# Editing a nanobody against a DUF1254 protein

The target is a DUF1254 domain-containing protein from Notoacmeibacter.

Target sequence: MRPGLSALIVLAAGSATMPAHASCSQGRAIYHTPISRTELAFVTPEDAAAKTHEVDVRLGALESRAYINPSADLNQPVMTLPYQCPEDDLTEADLDACILYRGVVYALSAGETLRTLPDADKAAATQILLPNFSASLYGNPVLDAIEADGKQGDIFTLSGCGDE

Starting nanobody, numbered sequentially along the chain: QVQLVESGGGLVQPGGSLRLSCAASRSIYRFFTVGWYRQAPGKERESVASHYLFDYIYYADSVKGRFTISRDNAKNTVYLQMNSLKPEDTAVYYCTTRDLRTRETSWGQGTQVTVSS

Modelled complex:
Amino acid sequence: MRPGLSALIVLAAGSATMPAHASCSQGRAIYHTPISRTELAFVTPEDAAAKTHEVDVRLGALESRAYINPSADLNQPVMTLPYQCPEDDLTEADLDACILYRGVVYALSAGETLRTLPDADKAAATQILLPNFSASLYGNPVLDAIEADGKQGDIFTLSGCGDE
Amino acid sequence: QVQLVESGGGLVQPGGSLRLSCAASRSIYRFFTVGWYRQAPGKERESVASHYLFDYIYYADSVKGRFTISRDNAKNTVYLQMNSLKPEDTAVYYCTTRDLRTRETSWGQGTQVTVSS
């Protein structure tokens, strides 16, 4: 029996061509969940230096702009999704009452660990995770009023890219 | 429409301090962002500091550690405390807001800050 080659396998990682969606910037990325027609469409923020994001959310008849801000305390960005906030003098309690969802945002690469959501000018993540998104909406009467199907997922998959 | 009135600018020596104020005509809880931009002669307008909803605060690298943004919700006023001022900080400083609902951006008329010996 001839001794085989050493168990050291050098995998020559060639340059992998990125999928078409991987070339899309995070600030223009469009995501869907496979279990509903909920859409998250990232829009280029007015001040890219601030490392924020804005996302147009479609959930049934609901259309609202979510805001994603960095958080030093959580070491991850946090999404806030307001809906039908009062137009009058807005107190802190009024603002809290009109928030449908607030949670940390994670990015996922294909088969990789959780990562920080890329900045708007960087390549879009393949998936994003909104923890407790479905649970935050469960039993909320706003879902009936906006005719959402009631089933929501927390993981959204890159499915398109907005116009430049 | 929101009206924004800046005050507190002036002439100061290098190493000095100034406090800028911006009074808003409406509750500042309605704004996703309140903040300060500056423009020096011949340069592009740049973000200096922004206070976002839910206590996220952004500072430009050039001012981090020297400038502090804050707000007084009862007075609908935003402040910029500027310490350890440098000649490079010489600019017109503008207060800005962005409405949470309409996403409209509003600007004050600006206040001059001059840092020179």

Every structure and outcome here is a model's prediction, not a lab measurement.

## D99N

The first mutant removes a negative charge from the binder's CDR3, where D99 has no consistent contact with the target. The short version for D99N: likely no change in binding.

N99 only grazes target E87. The binder shifts, gaining salt bridges to target D88 and E92 while giving up contacts with D89, Y67 and N69, so the changes may cancel out. The starting design remains the reference, the best design so far and the base for the next edit.

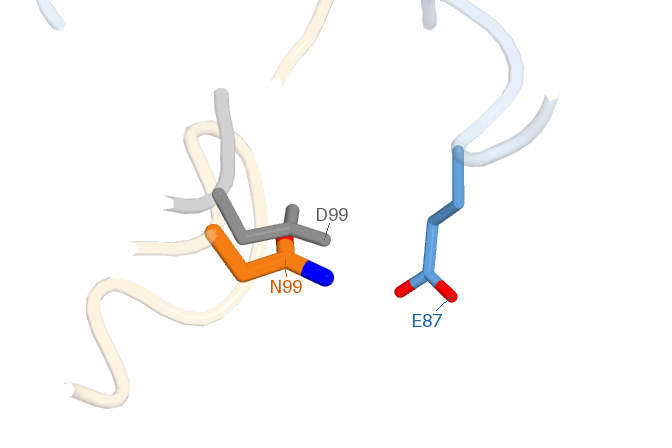
D99N near target E87, with the old side chain in gray, the new one in orange and the target in blue. The close-ups each come from a single predicted structure, whose polar contacts are dashed; only those that persist from model to model count as bonds in the text.

## Y56V

In CDR2, Y56 hydrogen bonds to the backbone of target A50 and rests against T52, N69 and P70. The binder is altered by Y56V, and its predicted grip loosens sharply.

No reliable binding pose emerges, so the edit is dropped. Valine is short and has no hydroxyl, and probably can neither cover the ring's footprint nor replace its hydrogen bond.

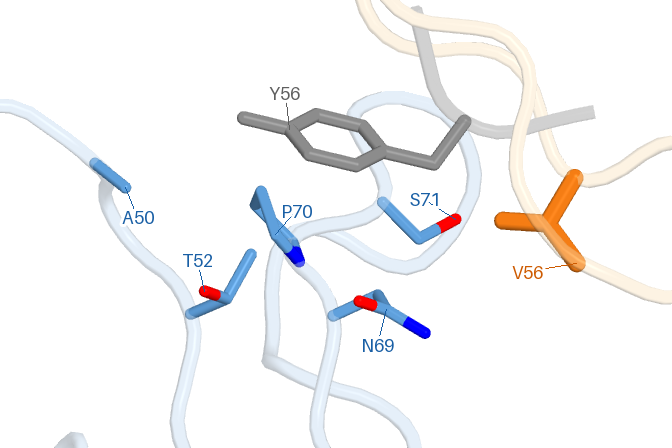
Y56V with target A50, T52, N69, P70 and S71.

## L100P

L100 in CDR3 holds target Y67 through both packing and a backbone hydrogen bond. With L100P, the nanobody is likely a poorer binder than the reference.

Proline still touches Y67, but the hydrogen bond disappears and the pose moves, costing CDR1 contacts with target D89, L90 and Y67. Proline has no backbone NH and restricts loop shape, either of which could explain this. Leucine stays.

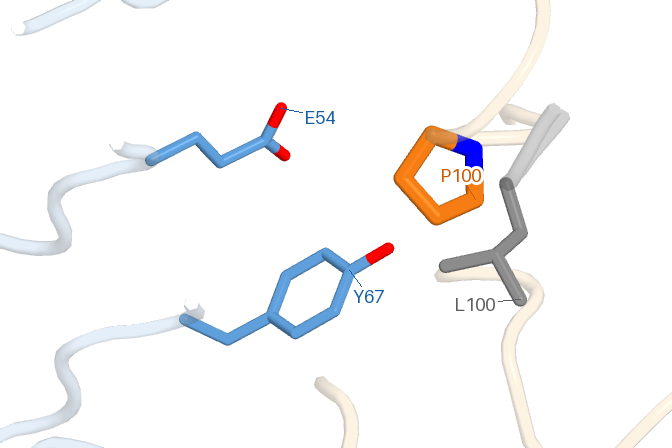
L100P with target E54 and Y67, the old binder overlaid on the new pose.

## S27D

S27 in CDR1 sits against target D89 and hydrogen bonds to the backbone of L90. The computed outcome of S27D is a strongly destabilized complex.

The mutant cannot be placed on the target with confidence, and is discarded. Repulsion is a plausible cause, since the edit brings a negative charge to a target loop that already carries E87, D88 and D89.

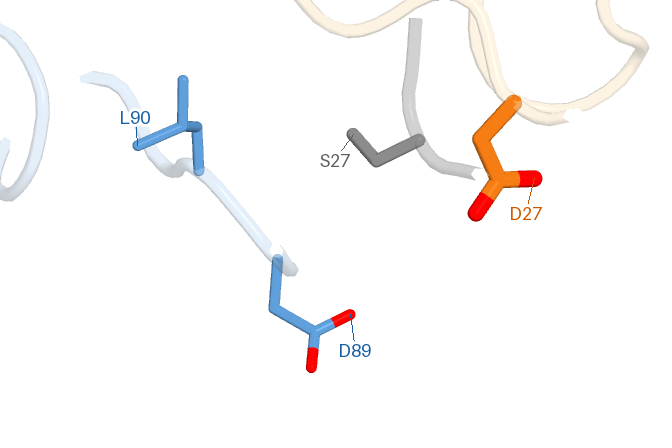
S27D beside target D89 and L90.

## L53I

L53 in CDR2 touches L95, on a target helix. Against this target, L53I is a predicted improvement on the reference.

The binder settles differently, with I53 against target Y67 and its backbone hydrogen bonded to N69. Binder F54 also reaches Y67, F31 meets target C85, and R30 forms a salt bridge with target E92, although some earlier CDR1 contacts go. Isoleucine is similarly hydrophobic but branches closer to the backbone, which may favor a better-fitting loop shape. This mutant becomes the reference.

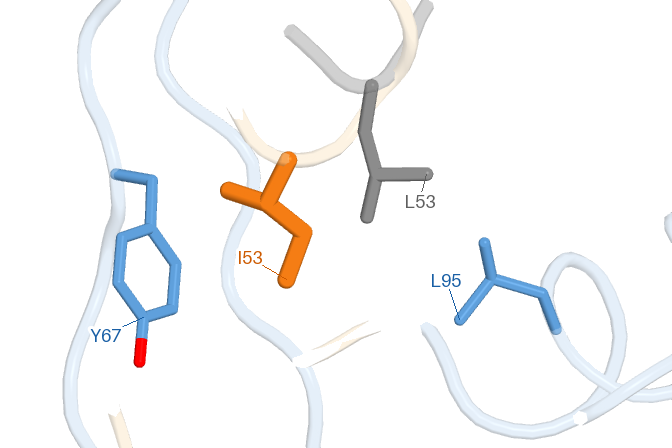
L53I with target Y67 and L95.

## F32Y

F32 in CDR1 touched target Y67 and N69 at the start, but has no stable partner in the current reference. The F32Y form of the binder is expected to grip more tightly.

Y32 lies against both residues and hydrogen bonds to N69. The pose shifts again: binder S27 and Y29 return to target L90, while the R30 salt bridge, the F31 contact and I53's contact with Y67 are lost. The added hydroxyl probably anchors the ring at a spot that offers both aromatic and polar partners. F32Y joins L53I in the reference.

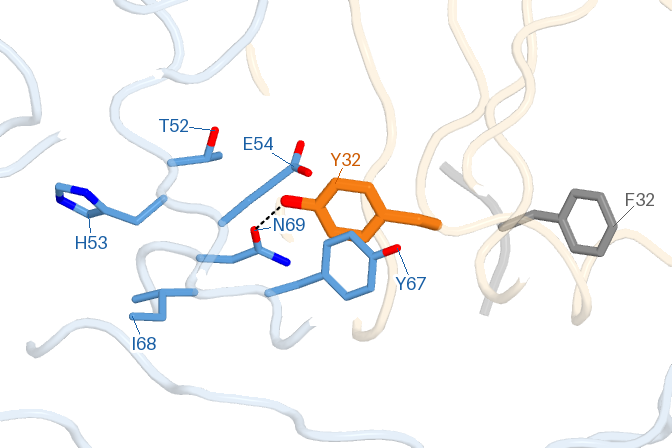
F32Y with target residues including Y67, I68 and N69, the old binder overlaid on the new pose.

## L100Y

Binder L100 now touches target P82 as well as Y67, and keeps its backbone hydrogen bond to Y67. The short version for L100Y: likely worse binding.

Tyrosine touches both residues but loses the hydrogen bond. The binder moves, and despite some new contacts, S27 and Y29 lose their hold on target L90 and T91. The larger ring may push the backbone out of position. The edit is not kept.

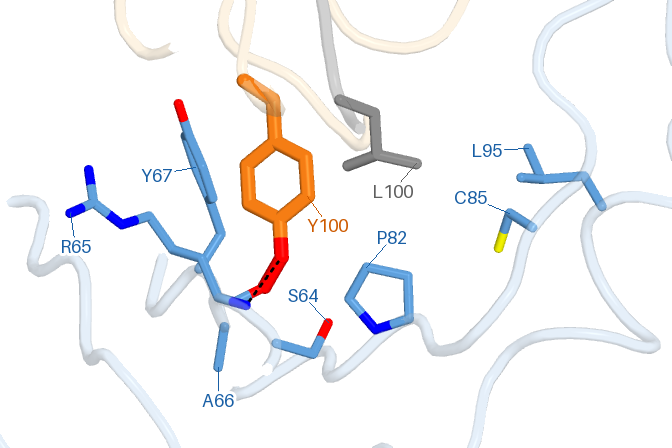
L100Y with target residues including R65, Y67, P82 and C85.

## I53M

In the reference, I53 in CDR2 is back against target L95. Altering the binder by I53M leaves its modelled grip about as it was.

Methionine keeps that contact and adds a backbone hydrogen bond to target N69. Binder R26 gains a salt bridge to target D89, but Y52 loses target N69 and F54 loses L95. The position seems to accept more than one hydrophobic shape, and with no clear gain, isoleucine stays.

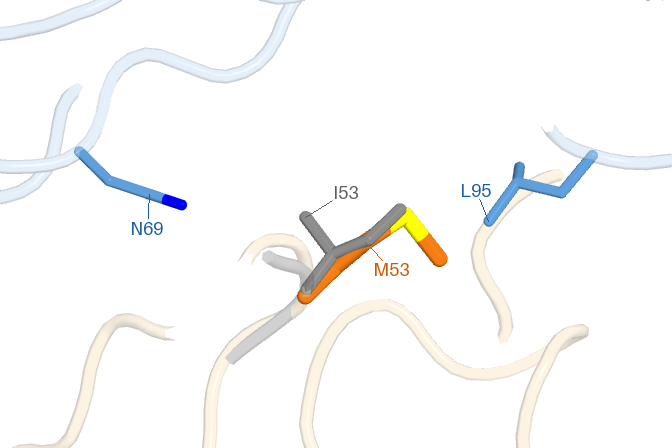
I53M with target N69 and L95.

## Y58L

Y58 in CDR2 lies across A49 and A50 on a target helix. Putting Y58L in the nanobody likely makes it a poorer binder than the reference.

Leucine reaches only A50, and binder Y32 and Y52 also lose some packing. A broad, flat ring may cover these small alanines better and help hold its neighbors in place. Tyrosine is retained.

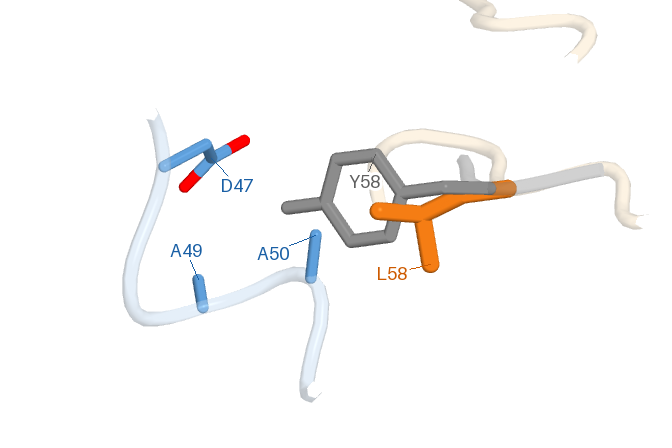
Y58L with target D47, A49 and A50.

## Y29Q

Y29 in CDR1 rests along target L90, T91 and E92. The predicted outcome of Y29Q is a less stable complex.

Glutamine only brushes that stretch, and binder Y52 loses contact with target N69. A flexible polar side chain is probably a poor substitute for the ring's packing surface, and the reference stands.

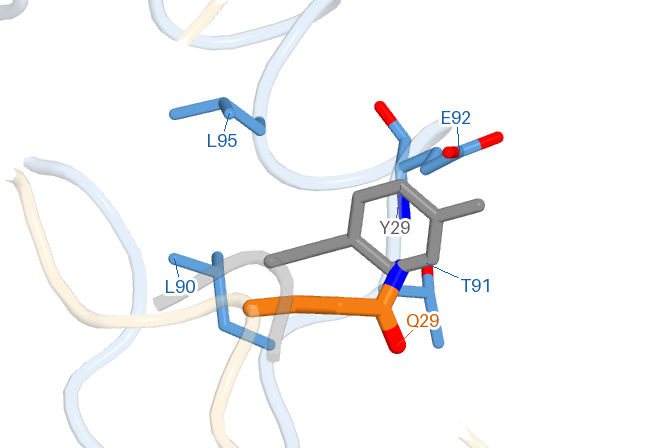
Y29Q with target L90, T91, E92 and L95.

## L100R

This edit puts a long, positive side chain at binder position 100, where leucine touches target Y67 and P82 and makes a backbone hydrogen bond to Y67. L100R comes out as a computed regression from the reference.

R100 leaves both partners, and its backbone bonds to target R65 instead. In the shifted pose, binder Y29 slides from target L90 and T91 to D88 and D89. Proline, tyrosine and arginine all lose the bond to Y67, suggesting that leucine's fit keeps the backbone aligned. L100 stays.

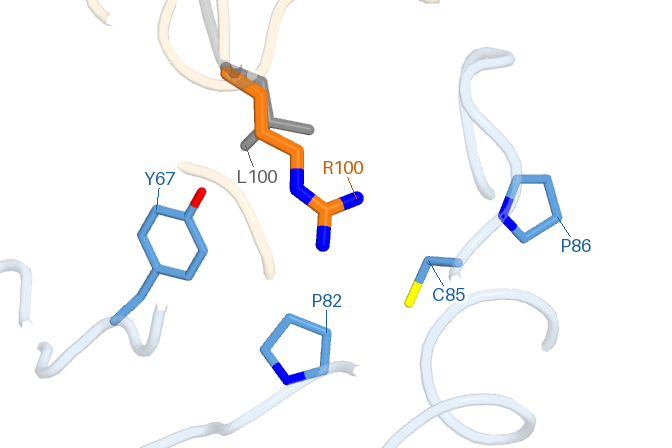
L100R with target Y67, P82, C85 and P86, the old binder overlaid on the new pose.

## D55M

D55 sits between F54 and Y56 in CDR2 and makes no lasting contact with the target. The D55M form of the binder is predicted to grip more tightly.

M55 has no lasting contact either, so direct interactions don't explain the gain. Elsewhere, binder Y29 gains a hydrogen bond to target E92, F54 trades target R102 for Y67 and I99, and Y52 loses N69. Removing a negative charge may help against this acidic site, or the loop may simply settle better. The reference now carries F32Y/L53I/D55M.

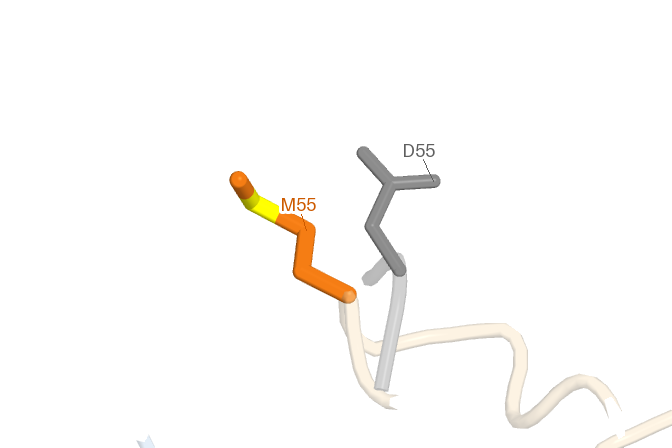
D55M, with no target residue near enough to draw.

## F54L

F54 in CDR2 nestles among target Y67, T80, L95 and I99. The short version for F54L: likely much worse binding.

Leucine touches target V78 and R102 instead. Binder I53 picks up T80, but Y29 loses its hydrogen bond to target E92 and Y52 leaves A50. This largely hydrophobic patch appears to need the ring's size and shape, so F54 is kept.

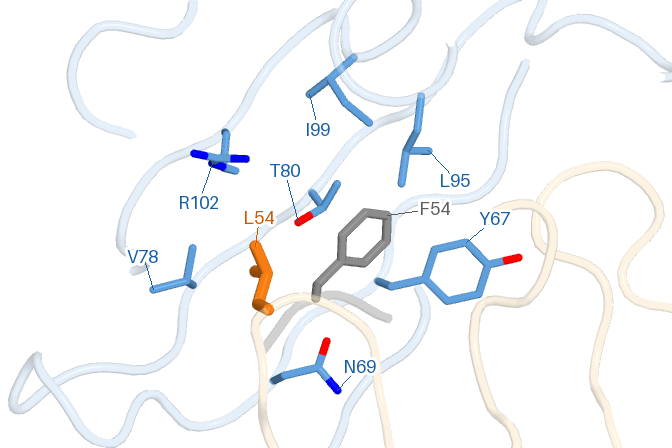
F54L with target residues including Y67, V78, T80, L95, I99 and R102.

## Y29F

Binder Y29 now hydrogen bonds to target E92 while lying along L90, T91 and E92. The binder is altered by Y29F, which removes only the hydroxyl, and its predicted grip loosens greatly.

Phenylalanine touches the same residues, and the hydrogen bond is the only contact lost, which points to the hydroxyl as the cause. Together with Y29Q, this suggests that the site wants a ring and a polar tip at once. The edit is dropped.

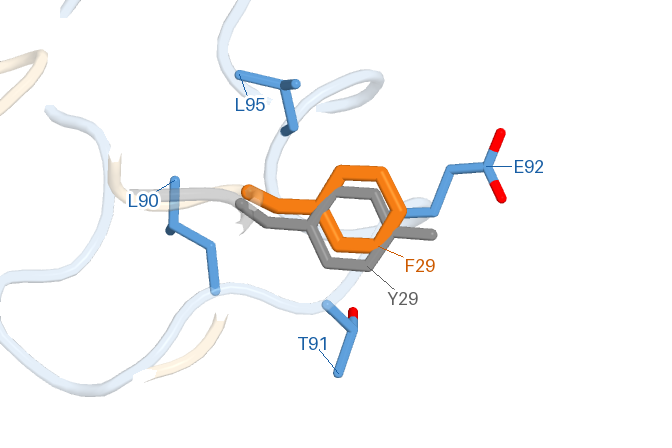
Y29F with target L90, T91, E92 and L95.

## Y58K

Here lysine replaces the CDR2 tyrosine that covers target A49 and A50. With Y58K, the nanobody is likely a far poorer binder than the reference.

Lysine still touches both alanines, so local contacts don't explain the size of the drop. Elsewhere, framework S47 loses its hydrogen bond to target D47, and binder R26 and S27 lose contacts with target D89, though R26 gains a salt bridge to D88. As with Y58L, losing a rigid ring may unsettle the wider interface. Y58 stays.

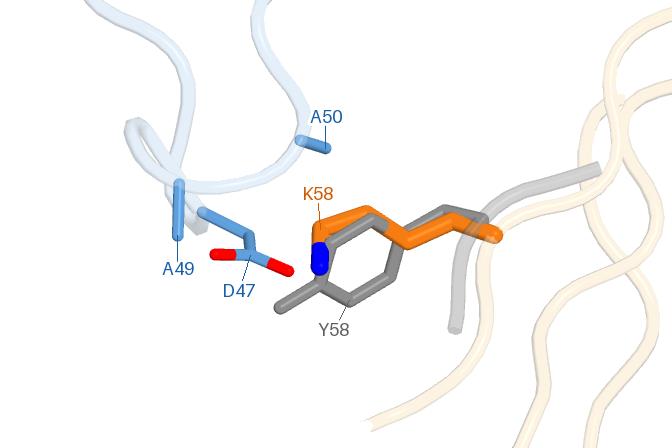
Y58K with target D47, A49 and A50.

## F32Y/L53I/D55M

The best design overall carries F32Y/L53I/D55M. It is predicted to bind far better than the starting nanobody, with a confidently modelled interface.

Final sequence: QVQLVESGGGLVQPGGSLRLSCAASRSIYRFYTVGWYRQAPGKERESVASHYIFMYIYYADSVKGRFTISRDNAKNTVYLQMNSLKPEDTAVYYCTTRDLRTRETSWGQGTQVTVSS

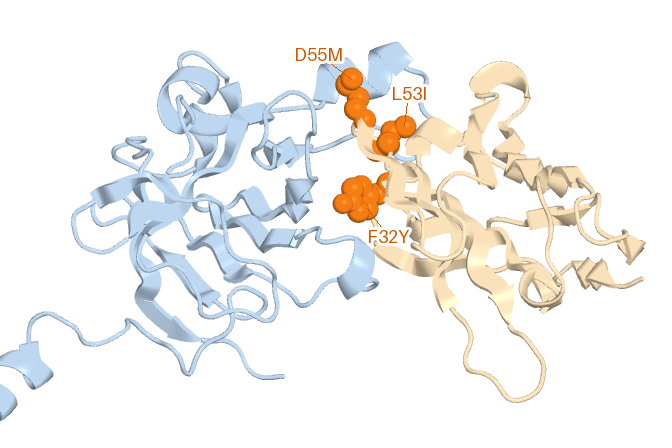
The final complex, with the target in pale blue, the binder in pale orange and the F32Y/L53I/D55M side chains as orange spheres.

## What this target wants from a binder

The predictions favor aromatic rings across CDR1 and CDR2. Tyrosine suits binder positions 29, 32 and 56, where it combines packing with hydrogen bonds to target E92, N69 and the A50 backbone, respectively. Phenylalanine at 54 covers the patch around target Y67, T80, L95 and I99, and tyrosine at 58 covers A49 and A50.

Around those rings, they favor a small polar serine at 27, a hydrophobic isoleucine or methionine at 53, and leucine at 100 with its backbone bonded to target Y67. Methionine is preferred to aspartate at 55, even without a direct contact.

They argue against replacing the interface rings with non-aromatic side chains, removing the hydroxyl at 29, disturbing the backbone at 100, or placing an acid at 27 beside the target's acidic loop. Positive charge is no shortcut either: despite the site's many acidic residues, lysine at 58 and arginine at 100 both weaken predicted binding.